Substitutions in a nanobody against ZapA

The starting design was a 120-residue nanobody set against a mostly helical face of the cell division protein ZapA from Nitrososphaerota. All structures and binding effects here were computed; none were measured.

Target: MVTQSITVNGRNYTIILSEQTTMLVTRLRRLYNASYGDVESFDEISGAISSTINELRKHSINPEPREDDLDGVIQALLKLFEKKDANKS

Starting nanobody: QVQLQESGGGLVQPGGSLRLSCAASGSKSSLIITGWYRQTPGNQRELVATILMNFGANYADSLKGRFTISRENAENTVYLQMNSLKPEDTAIYYCKYAAYDSSDGAGSYWGQGTQVTVSS

Predicted structure:
């Protein structure tokens, strides 16, 4: 099991670098990049983002992030996978 | 019982600047997405800007370079900095907020709106 540590607000979190985590982060990034051109799209996309974050906090981050750390943890996770997405070939 | 409090609107001359604020109260959850929309009489609300958490800002193409959305760390407040204002920017500006705890897609909220008037 491959892991990576991050620190948010002075607290350490362990990120599980699994295929599931990669898939969830990729989904989150795509949802963020979706167009919010109308009001109905905002509600649908925000709901999907919330669901994806919930799966990440339950399956990919140990311990589960404190409520006030969640934004920082998700931001660090997105940055971490941005570097991992850099071409390996 | 989330309440959104918008502020910072008003009357300004062309070329001026305003900073709108949207503060969410009554929620312990992290913001997922906050958006600013605007509306003129007889038209539907149109997107101005969105921000994911405290990063990842997106803007309507027509407003690029003049408006900046941001969120202060440790605050549940989102800002819209509006520079180089034009009469065409006259509208009611609405904040829209989606909280993390609203995982079933039903937990977004509108502010009451703040009037921005750009006139000589």
């Amino acid at each position: 099991m491959v892991t990576q540590s991050i620190t948010v607000n002075g607290r350490n979190y362990t990120i599980i670098l699994s295929e599931q985590t990669t898939m969830l982060v990729t989904r989150l990034r795509r949802l963020y990049n979706a167009s919010y051109g109308d009001v109905e799209s905002f509600d649908e996309i925000s709901g999907a983002i919330s669901s994806t974050i919930n799966e990440l906090r339950k399956h990919s981050i140990n311990p589960e992030p404190r409520e006030d750390d969640l934004d920082g943890v998700i931001q660090a996770l997105l940055k971490l996978f941005e570097k991992k997405d850099a071409n390996k070939s | 019982q989330v309440q959104l409090q918008e502020s910072g609107g008003g009357l300004v001359q062309p070329g001026g600047s305003l900073r709108l604020s949207c503060a969410a109260s009554g929620s312990k959850s992290s913001l997922i997405i906050t958006g600013w929309y605007r509306q003129t009489p007889g038209n539907q609300r149109e997107l101005v800007a969105t921000i994911l958490m405290n990063f990842g800002a997106n803007y309507a193409d027509s407003l690029k370079g003049r408006f900046t959305i941001s969120r202060e760390n440790a605050e549940n407040t989102v800002y819209l900095q509006m520079n180089s204002l034009k009469p065409e920017d006259t509208a009611i500006y609405y904040c829209k907020y989606a909280a993390y705890d609203s995982s079933d897609g039903a937990g977004s909220y509108w502010g009451q709106g703040t009037q921005v008037t750009v006139s000589s």

Numbering runs sequentially along each chain, without an antibody scheme, and substitutions are always the binder's. CDR1 and nearby framework covered target Tyr36 and Phe42, CDR2 lay across target Tyr32, Ile74, Gln75 and Leu78, and CDR3 stretched from target Phe42 to Arg57. Binder Lys96 and Arg71 formed salt bridges with target Asp43 and Asp71, respectively.

The first candidate, p.Tyr97Lys, replaced a CDR3 ring that grazed target Phe42. The target was predicted to find it an essentially unchanged partner. Lysine made no stable contact, and binder Ile32 left target Ser50. The ring had probably contributed little, and the starting design remained the incumbent.

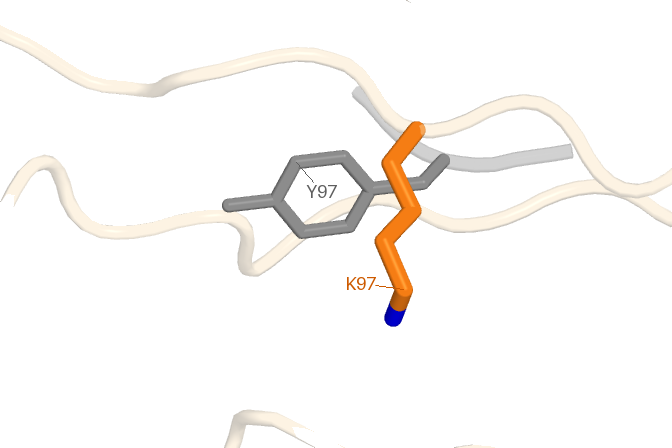
The p.Tyr97Lys site, with no target residue near enough to draw; close-ups show old side chains gray, new ones orange and target residues blue. Dashes in these pictures mark polar contacts in a single prediction; a bond that most other predictions lack is treated as absent in the text.

Next came p.Leu31Tyr, p.Gly35Arg, p.Gly56Asp and p.Ser102Ala. Leu31 and Gly35 had brushed target Asp71 and Phe42, respectively, Gly56 had a backbone hydrogen bond to target Tyr32, and Ser102 was free. Affinity was estimated to be lower than the incumbent's. Arg35 reached target Phe42 and the backbone of Ser35 and Asp38, but Asp56 lost the bond and binder Ile33 left target Tyr36. Those losses may have outweighed the gains.

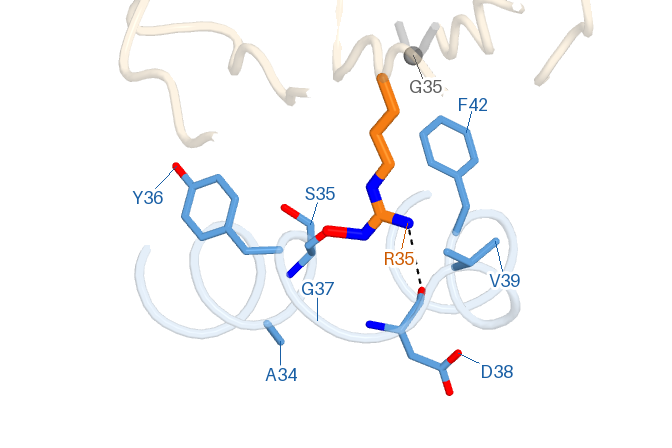
The p.Gly35Arg site with target Ser35, Asp38 and Phe42.

With p.Tyr100Met, CDR3 gave up a ring that lay against target Ser50, Ile53 and Leu70 and hydrogen-bonded to target Asn54 and Arg57. The modelled interaction was largely unaffected. Methionine kept only the Ser50 contact, so the tyrosine's bonds may have been worth less than they looked.

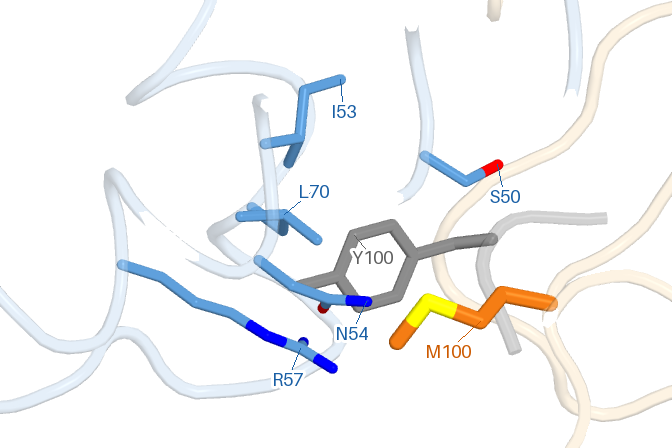
The p.Tyr100Met site with target Ser50, Ile53, Asn54, Arg57 and Leu70.

Another candidate combined p.Asn54Leu, p.Gly56Lys and p.Asp101Gly. Binder Asn54 had skimmed target Gln75, Gly56 had bonded to target Tyr32, and Asp101 had sat near the like-charged target Glu67. The predicted effect on binding was neutral. Leu54 and Lys56 both leaned on target Tyr32 and the charge repulsion disappeared, perhaps offsetting the lost backbone bond.

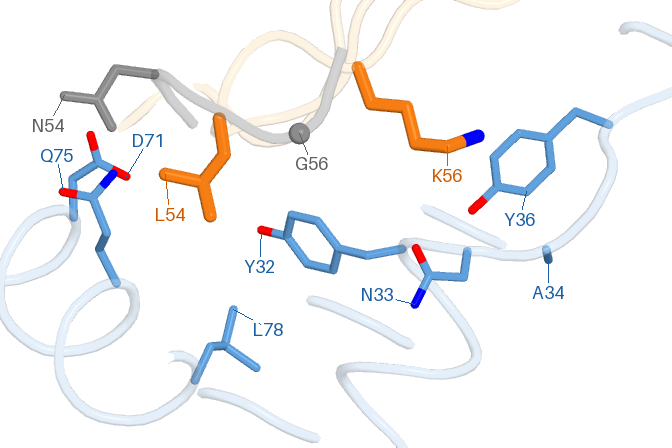
The p.Asn54Leu and p.Gly56Lys sites with target Tyr32 and Gln75.

The set p.Ser29Leu, p.Met53Phe and p.Gly56Leu changed residues that had, in turn, grazed target Glu67, rested on Ile74 and bonded to Tyr32. It was expected to leave the interaction much as it was. Phe53 spread across target Ile53, Leu70, Asp71 and Ile74, and Leu56 added packing on target Tyr32. Binder Tyr100, however, left target Ile53 and Leu70, suggesting that the rings competed for one patch.

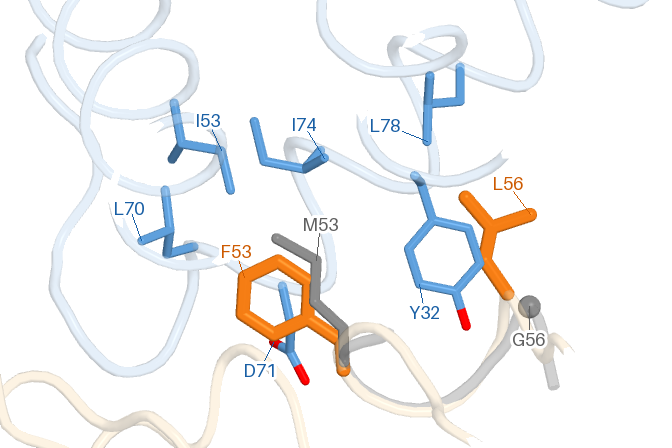
The p.Met53Phe and p.Gly56Leu sites with target Tyr32, Ile53, Leu70 and Ile74.

Then came p.Ile33Leu, p.Asn54Ser, p.Tyr100Phe and p.Asp101Leu. Ile33 had covered target Tyr36, Phe42 and Ser46; binder Asn54 had skimmed target Gln75; Tyr100 had spanned target Ser50 to Arg57, plus Leu70; and Asp101 had faced target Glu67. Predicted binding was better, and this became the incumbent. Leu33 kept the same partners, Phe100 retained target Ile53 and Leu70, and Leu101 removed the repulsion. Ser54 hydrogen-bonded to target Asp71, while binder Met53 gained target Leu70 and Phe55 gained target Ile74. A better-seated CDR2 is plausible, though no substitution was isolated.

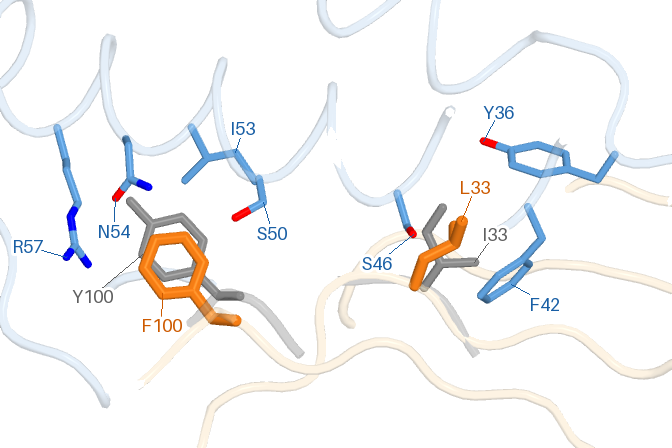
The p.Tyr100Phe and p.Ile33Leu sites with target Tyr36, Phe42, Ser46 and Ile53.

On that background, p.Phe55Thr replaced the CDR2 ring lying across target Asp71, Ile74, Gln75 and Leu78. The target was predicted to find this a looser partner. Threonine only skimmed target Tyr32 and Gln75, and binder Ser54 lost its backbone bond to target Asp71. The ring probably both covered the helix and steadied the loop.

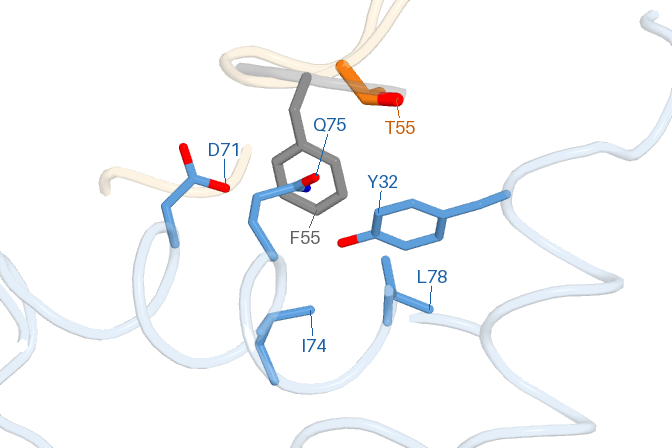
The p.Phe55Thr site with target Asp71, Ile74, Gln75 and Leu78.

The following candidate carried p.Ser30Arg, p.Thr34Ile, p.Leu101Ser and p.Ser108Thr. Ser30 had bonded to the backbone of target Glu67 and Ser108 to target Asp43, while Thr34 grazed target Phe42 and Leu101 target Ser50. Estimated affinity fell below the incumbent's. Thr108 added packing on target Phe42, but Arg30 lost its bond, and binder Met53 and Phe55 slipped off target Leu70 and Ile74. The loosened CDR2 may explain the drop.

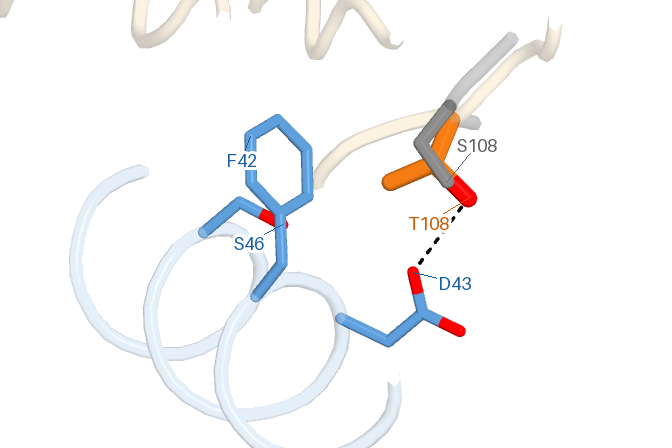
The p.Ser108Thr site with target Phe42, Asp43 and Ser46.

In CDR1, p.Ser29Asp altered a residue with no lasting target contact. The interaction was predicted to be about equally favoured. Aspartate also stayed unengaged, as expected of a peripheral site, although binder Phe55 left target Ile74.

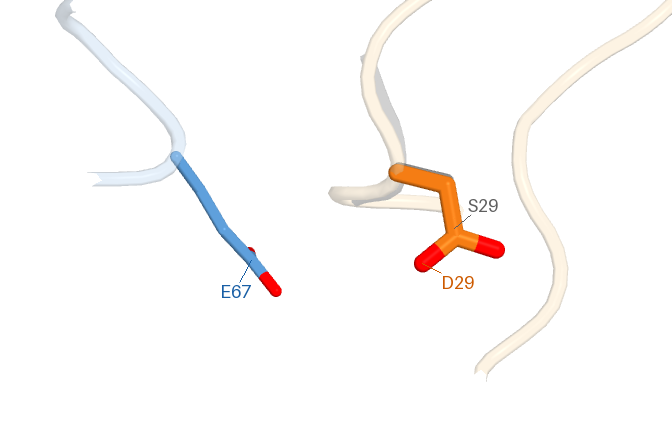
The p.Ser29Asp site with target Glu67.

Together, p.Ser30Gly, p.Ser54Lys and p.Phe55Ser replaced the residues bonded to target Glu67 and Asp71 and the ring over target Ile74 and Leu78. The computed effect on binding was strongly negative. None of the replacements held a firm contact, the nanobody shifted, and binder Leu33 and Tyr37 lost their contacts with target Tyr36. Removing neighbouring CDR2 anchors probably unsettled the wider interface.

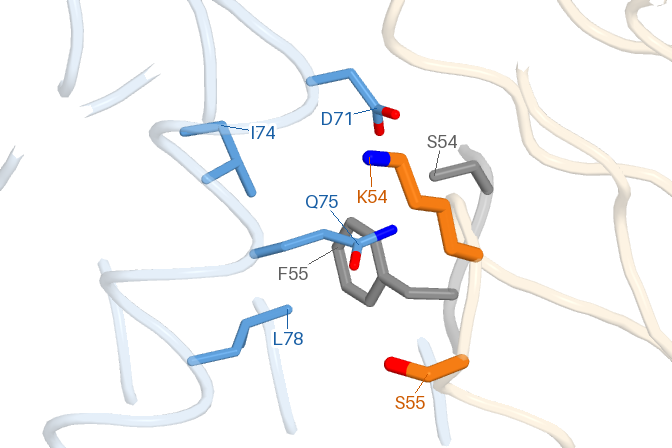
The p.Phe55Ser and p.Ser54Lys sites with target Asp71, Ile74, Gln75 and Leu78.

Next were p.Leu33Phe, p.Phe55His and p.Tyr97Phe. Leu33 had covered target Tyr36, Phe42 and Ser46, Phe55 had spanned target Asp71 to Leu78, and Tyr97 had brushed target Phe42. The combination was predicted to weaken the interaction. Phe33 traded target Tyr36 for Tyr32 and Ile49. His55 bonded to target Asp71 but abandoned Ile74 and Leu78, so a polar ring seemed a poor substitute on that greasy patch.

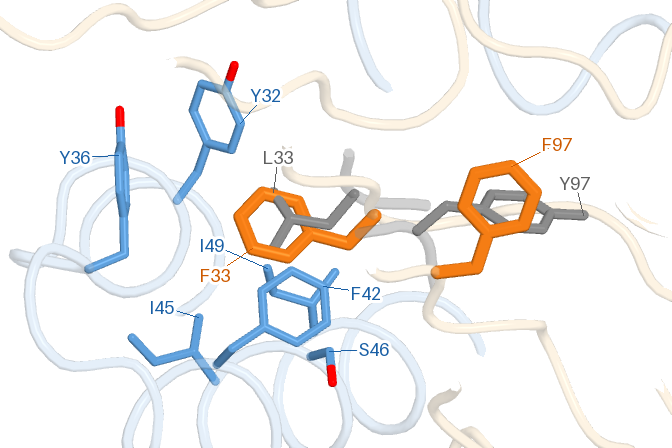
The p.Leu33Phe and p.Tyr97Phe sites with target Tyr32, Tyr36, Phe42 and Ile49.

The substitution p.Ser102Arg changed a CDR3 residue that stood clear of the target. Modelled binding was essentially unaffected. Arginine found no partner either, presumably remaining in solvent.

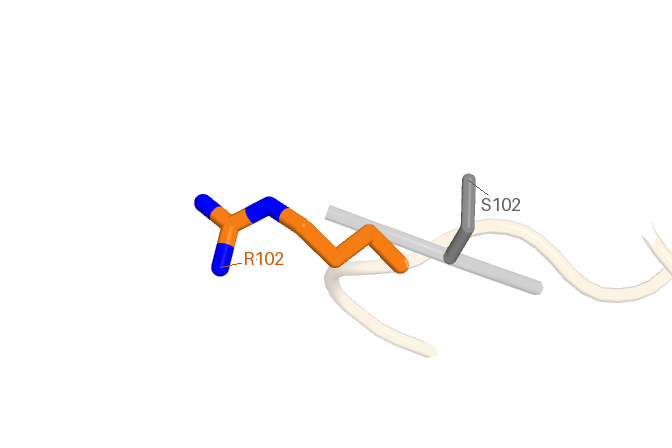
The p.Ser102Arg site, with no target residue near enough to draw.

With p.Ser54Arg, the serine hydrogen-bonded to target Asp71 was exchanged alone. The target was expected to find the result a looser partner. Despite its complementary charge, arginine merely brushed target Asp71, Gly72 and Gln75. The site apparently suited a short hydrogen-bonding side chain better.

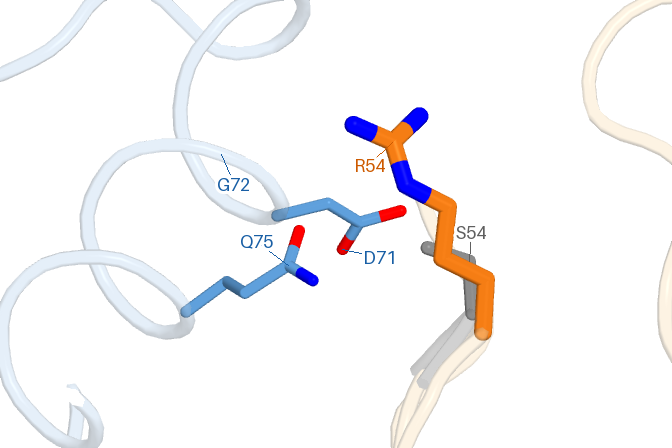
The p.Ser54Arg site with target Asp71, Gly72 and Gln75.

Another candidate joined p.Leu33Tyr, p.Thr50Gln, p.Met53Tyr and p.Ser108Arg. Leu33 and Thr50 had shared target Tyr36, Met53 had covered target Leu70, Asp71 and Ile74, and Ser108 had bonded to target Asp43. Estimated affinity was far below the incumbent's. The nanobody could not be placed reliably, so contacts offer no explanation, though enlarging so many interface residues could have crowded it.

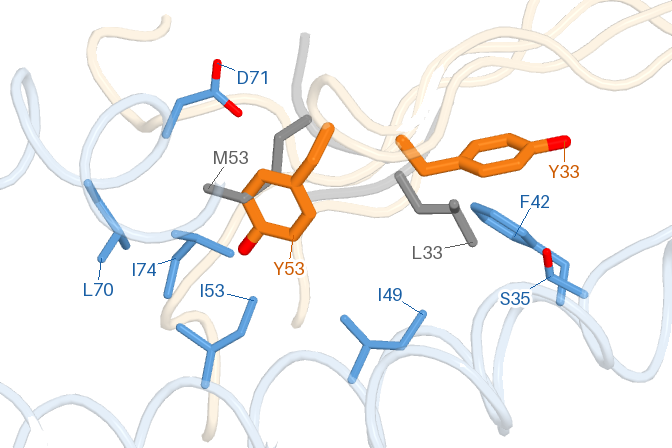
The p.Met53Tyr and p.Leu33Tyr sites with target Phe42, Ile49, Leu70 and Ile74.

Then p.Ser30Lys replaced the serine bonded to the backbone of target Glu67. The interaction was predicted to be roughly unaffected. Lysine only grazed that glutamate, suggesting the bond was dispensable.

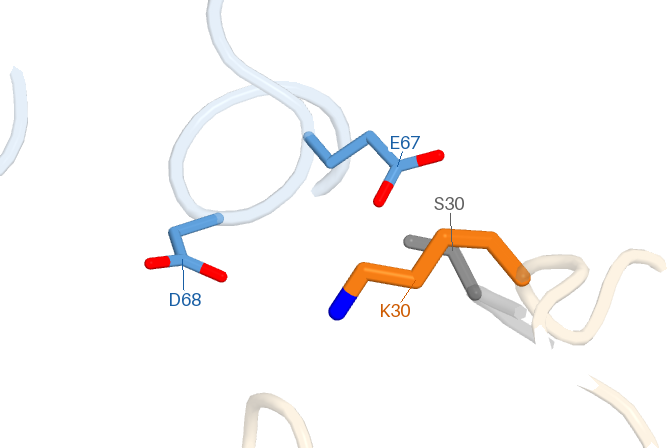
The p.Ser30Lys site with target Glu67 and Asp68.

The set p.Gly56Tyr, p.Tyr97Val and p.Phe100Trp changed the glycine bonded to target Tyr32, the ring grazing target Phe42, and the ring on target Ile53 and Leu70. Its predicted effect was positive, making it the incumbent. Tyr56 kept the backbone bond and packed against target Tyr32, Trp100 extended to target Ser50 and Asn54, and Val97 stayed marginal. Broader aromatic coverage may have helped, but the credit cannot be divided.

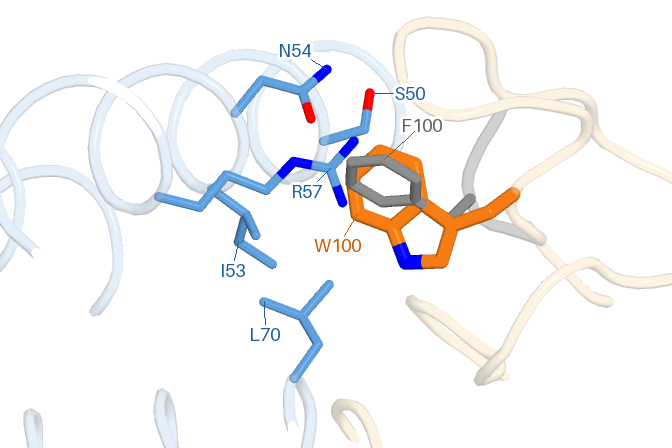
The p.Phe100Trp site with target Ser50, Ile53, Asn54 and Leu70.

On this design, p.Ser108Thr was tried alone, at the serine bonded to target Asp43. It was predicted to strengthen the interaction and was carried forward. Threonine preserved the bond and packed against target Phe42 and Asp43, probably through its extra methyl group. The earlier decline in a set containing it therefore likely reflected its companions or the different background.

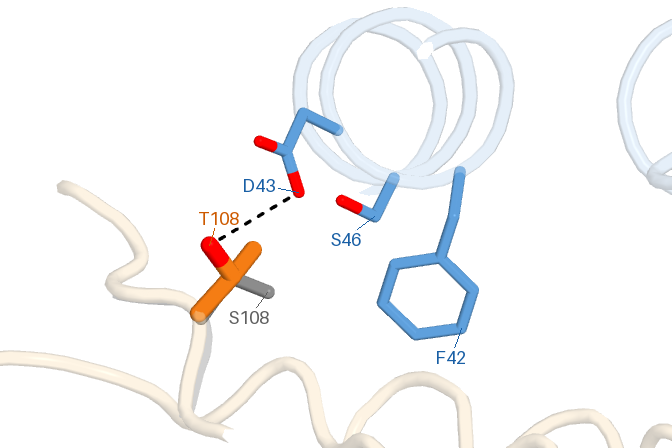
The p.Ser108Thr site with target Phe42, Asp43 and Ser46.

The substitution p.Phe55Leu again changed the ring over target Asp71, Ile74, Gln75 and Leu78. Computed binding was worse. Leucine reached only Gln75 and Leu78, and binder Ser54 lost its backbone bond to target Asp71. Hydrophobicity without the ring's breadth seemed insufficient.

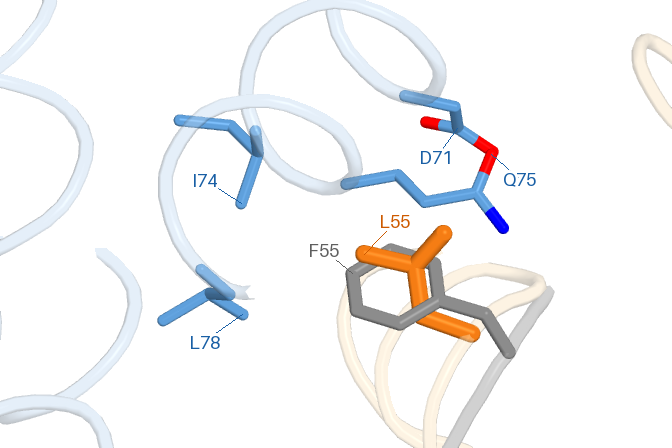
The p.Phe55Leu site with target Asp71, Ile74, Gln75 and Leu78.

Then came p.Thr50Tyr, p.Ser54Arg and p.Val97Phe. Thr50 had bonded to target Tyr32 and rested on Tyr36, Ser54 had bonded to target Asp71, and Val97 had skimmed target Phe42. The target was predicted to find this a much looser partner. Tyr50 kept the packing, but the bonds from positions 50 and 54 vanished, as did binder Tyr37's bond to target Tyr36. Arg54 had already been unfavourable alone, and bulk at position 50 may have compounded it.

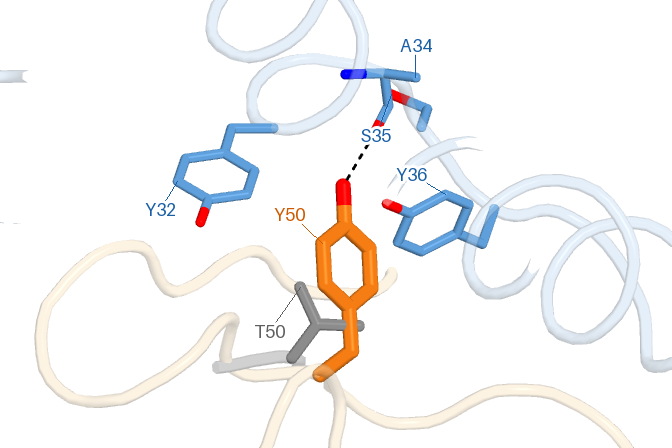
The p.Thr50Tyr site with target Tyr32 and Tyr36.

The best design thus carried p.Ile33Leu, p.Asn54Ser, p.Gly56Tyr, p.Tyr97Val, p.Tyr100Trp, p.Asp101Leu and p.Ser108Thr. It was predicted to bind far better than the start, with moderate confidence in the interface.

Final nanobody: QVQLQESGGGLVQPGGSLRLSCAASGSKSSLILTGWYRQTPGNQRELVATILMSFYANYADSLKGRFTISRENAENTVYLQMNSLKPEDTAIYYCKVAAWLSSDGAGTYWGQGTQVTVSS

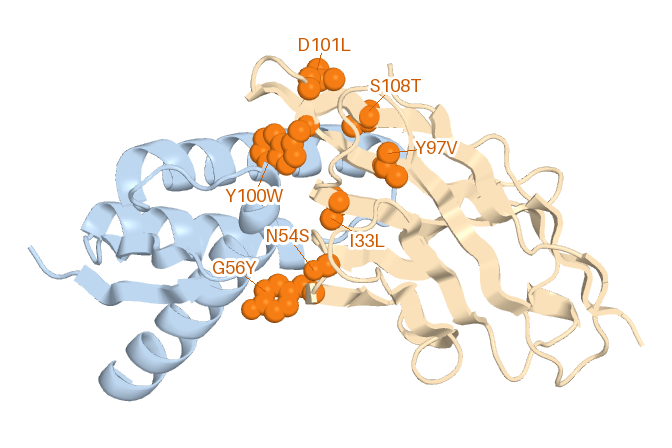
The final complex, target pale blue and binder pale orange, with side chains that differ from the start as orange spheres.

The predictions favoured broad hydrophobic coverage secured by short hydrogen-bonding side chains. The clearest single-substitution evidence supported binder Phe55 over target Ile74 and Leu78, Ser54 at target Asp71, and Thr108 at target Phe42 and Asp43. Supported only in combination were binder Leu33 against target Tyr36 and Phe42, Trp100 over target Ile53 and Leu70, and Tyr56 on target Tyr32, which in the final model also reached target Leu78 and Glu82. Binder Tyr37 and the salt bridges from Lys96 and Arg71 persisted but were never varied.

Binder positions 29, 30, 97 and 102 tolerated charged replacements without predicted gain. The models argued against smaller or polar residues at 55 and long basic ones at 54, and, less directly, against aromatics at 33 and extra bulk at 50.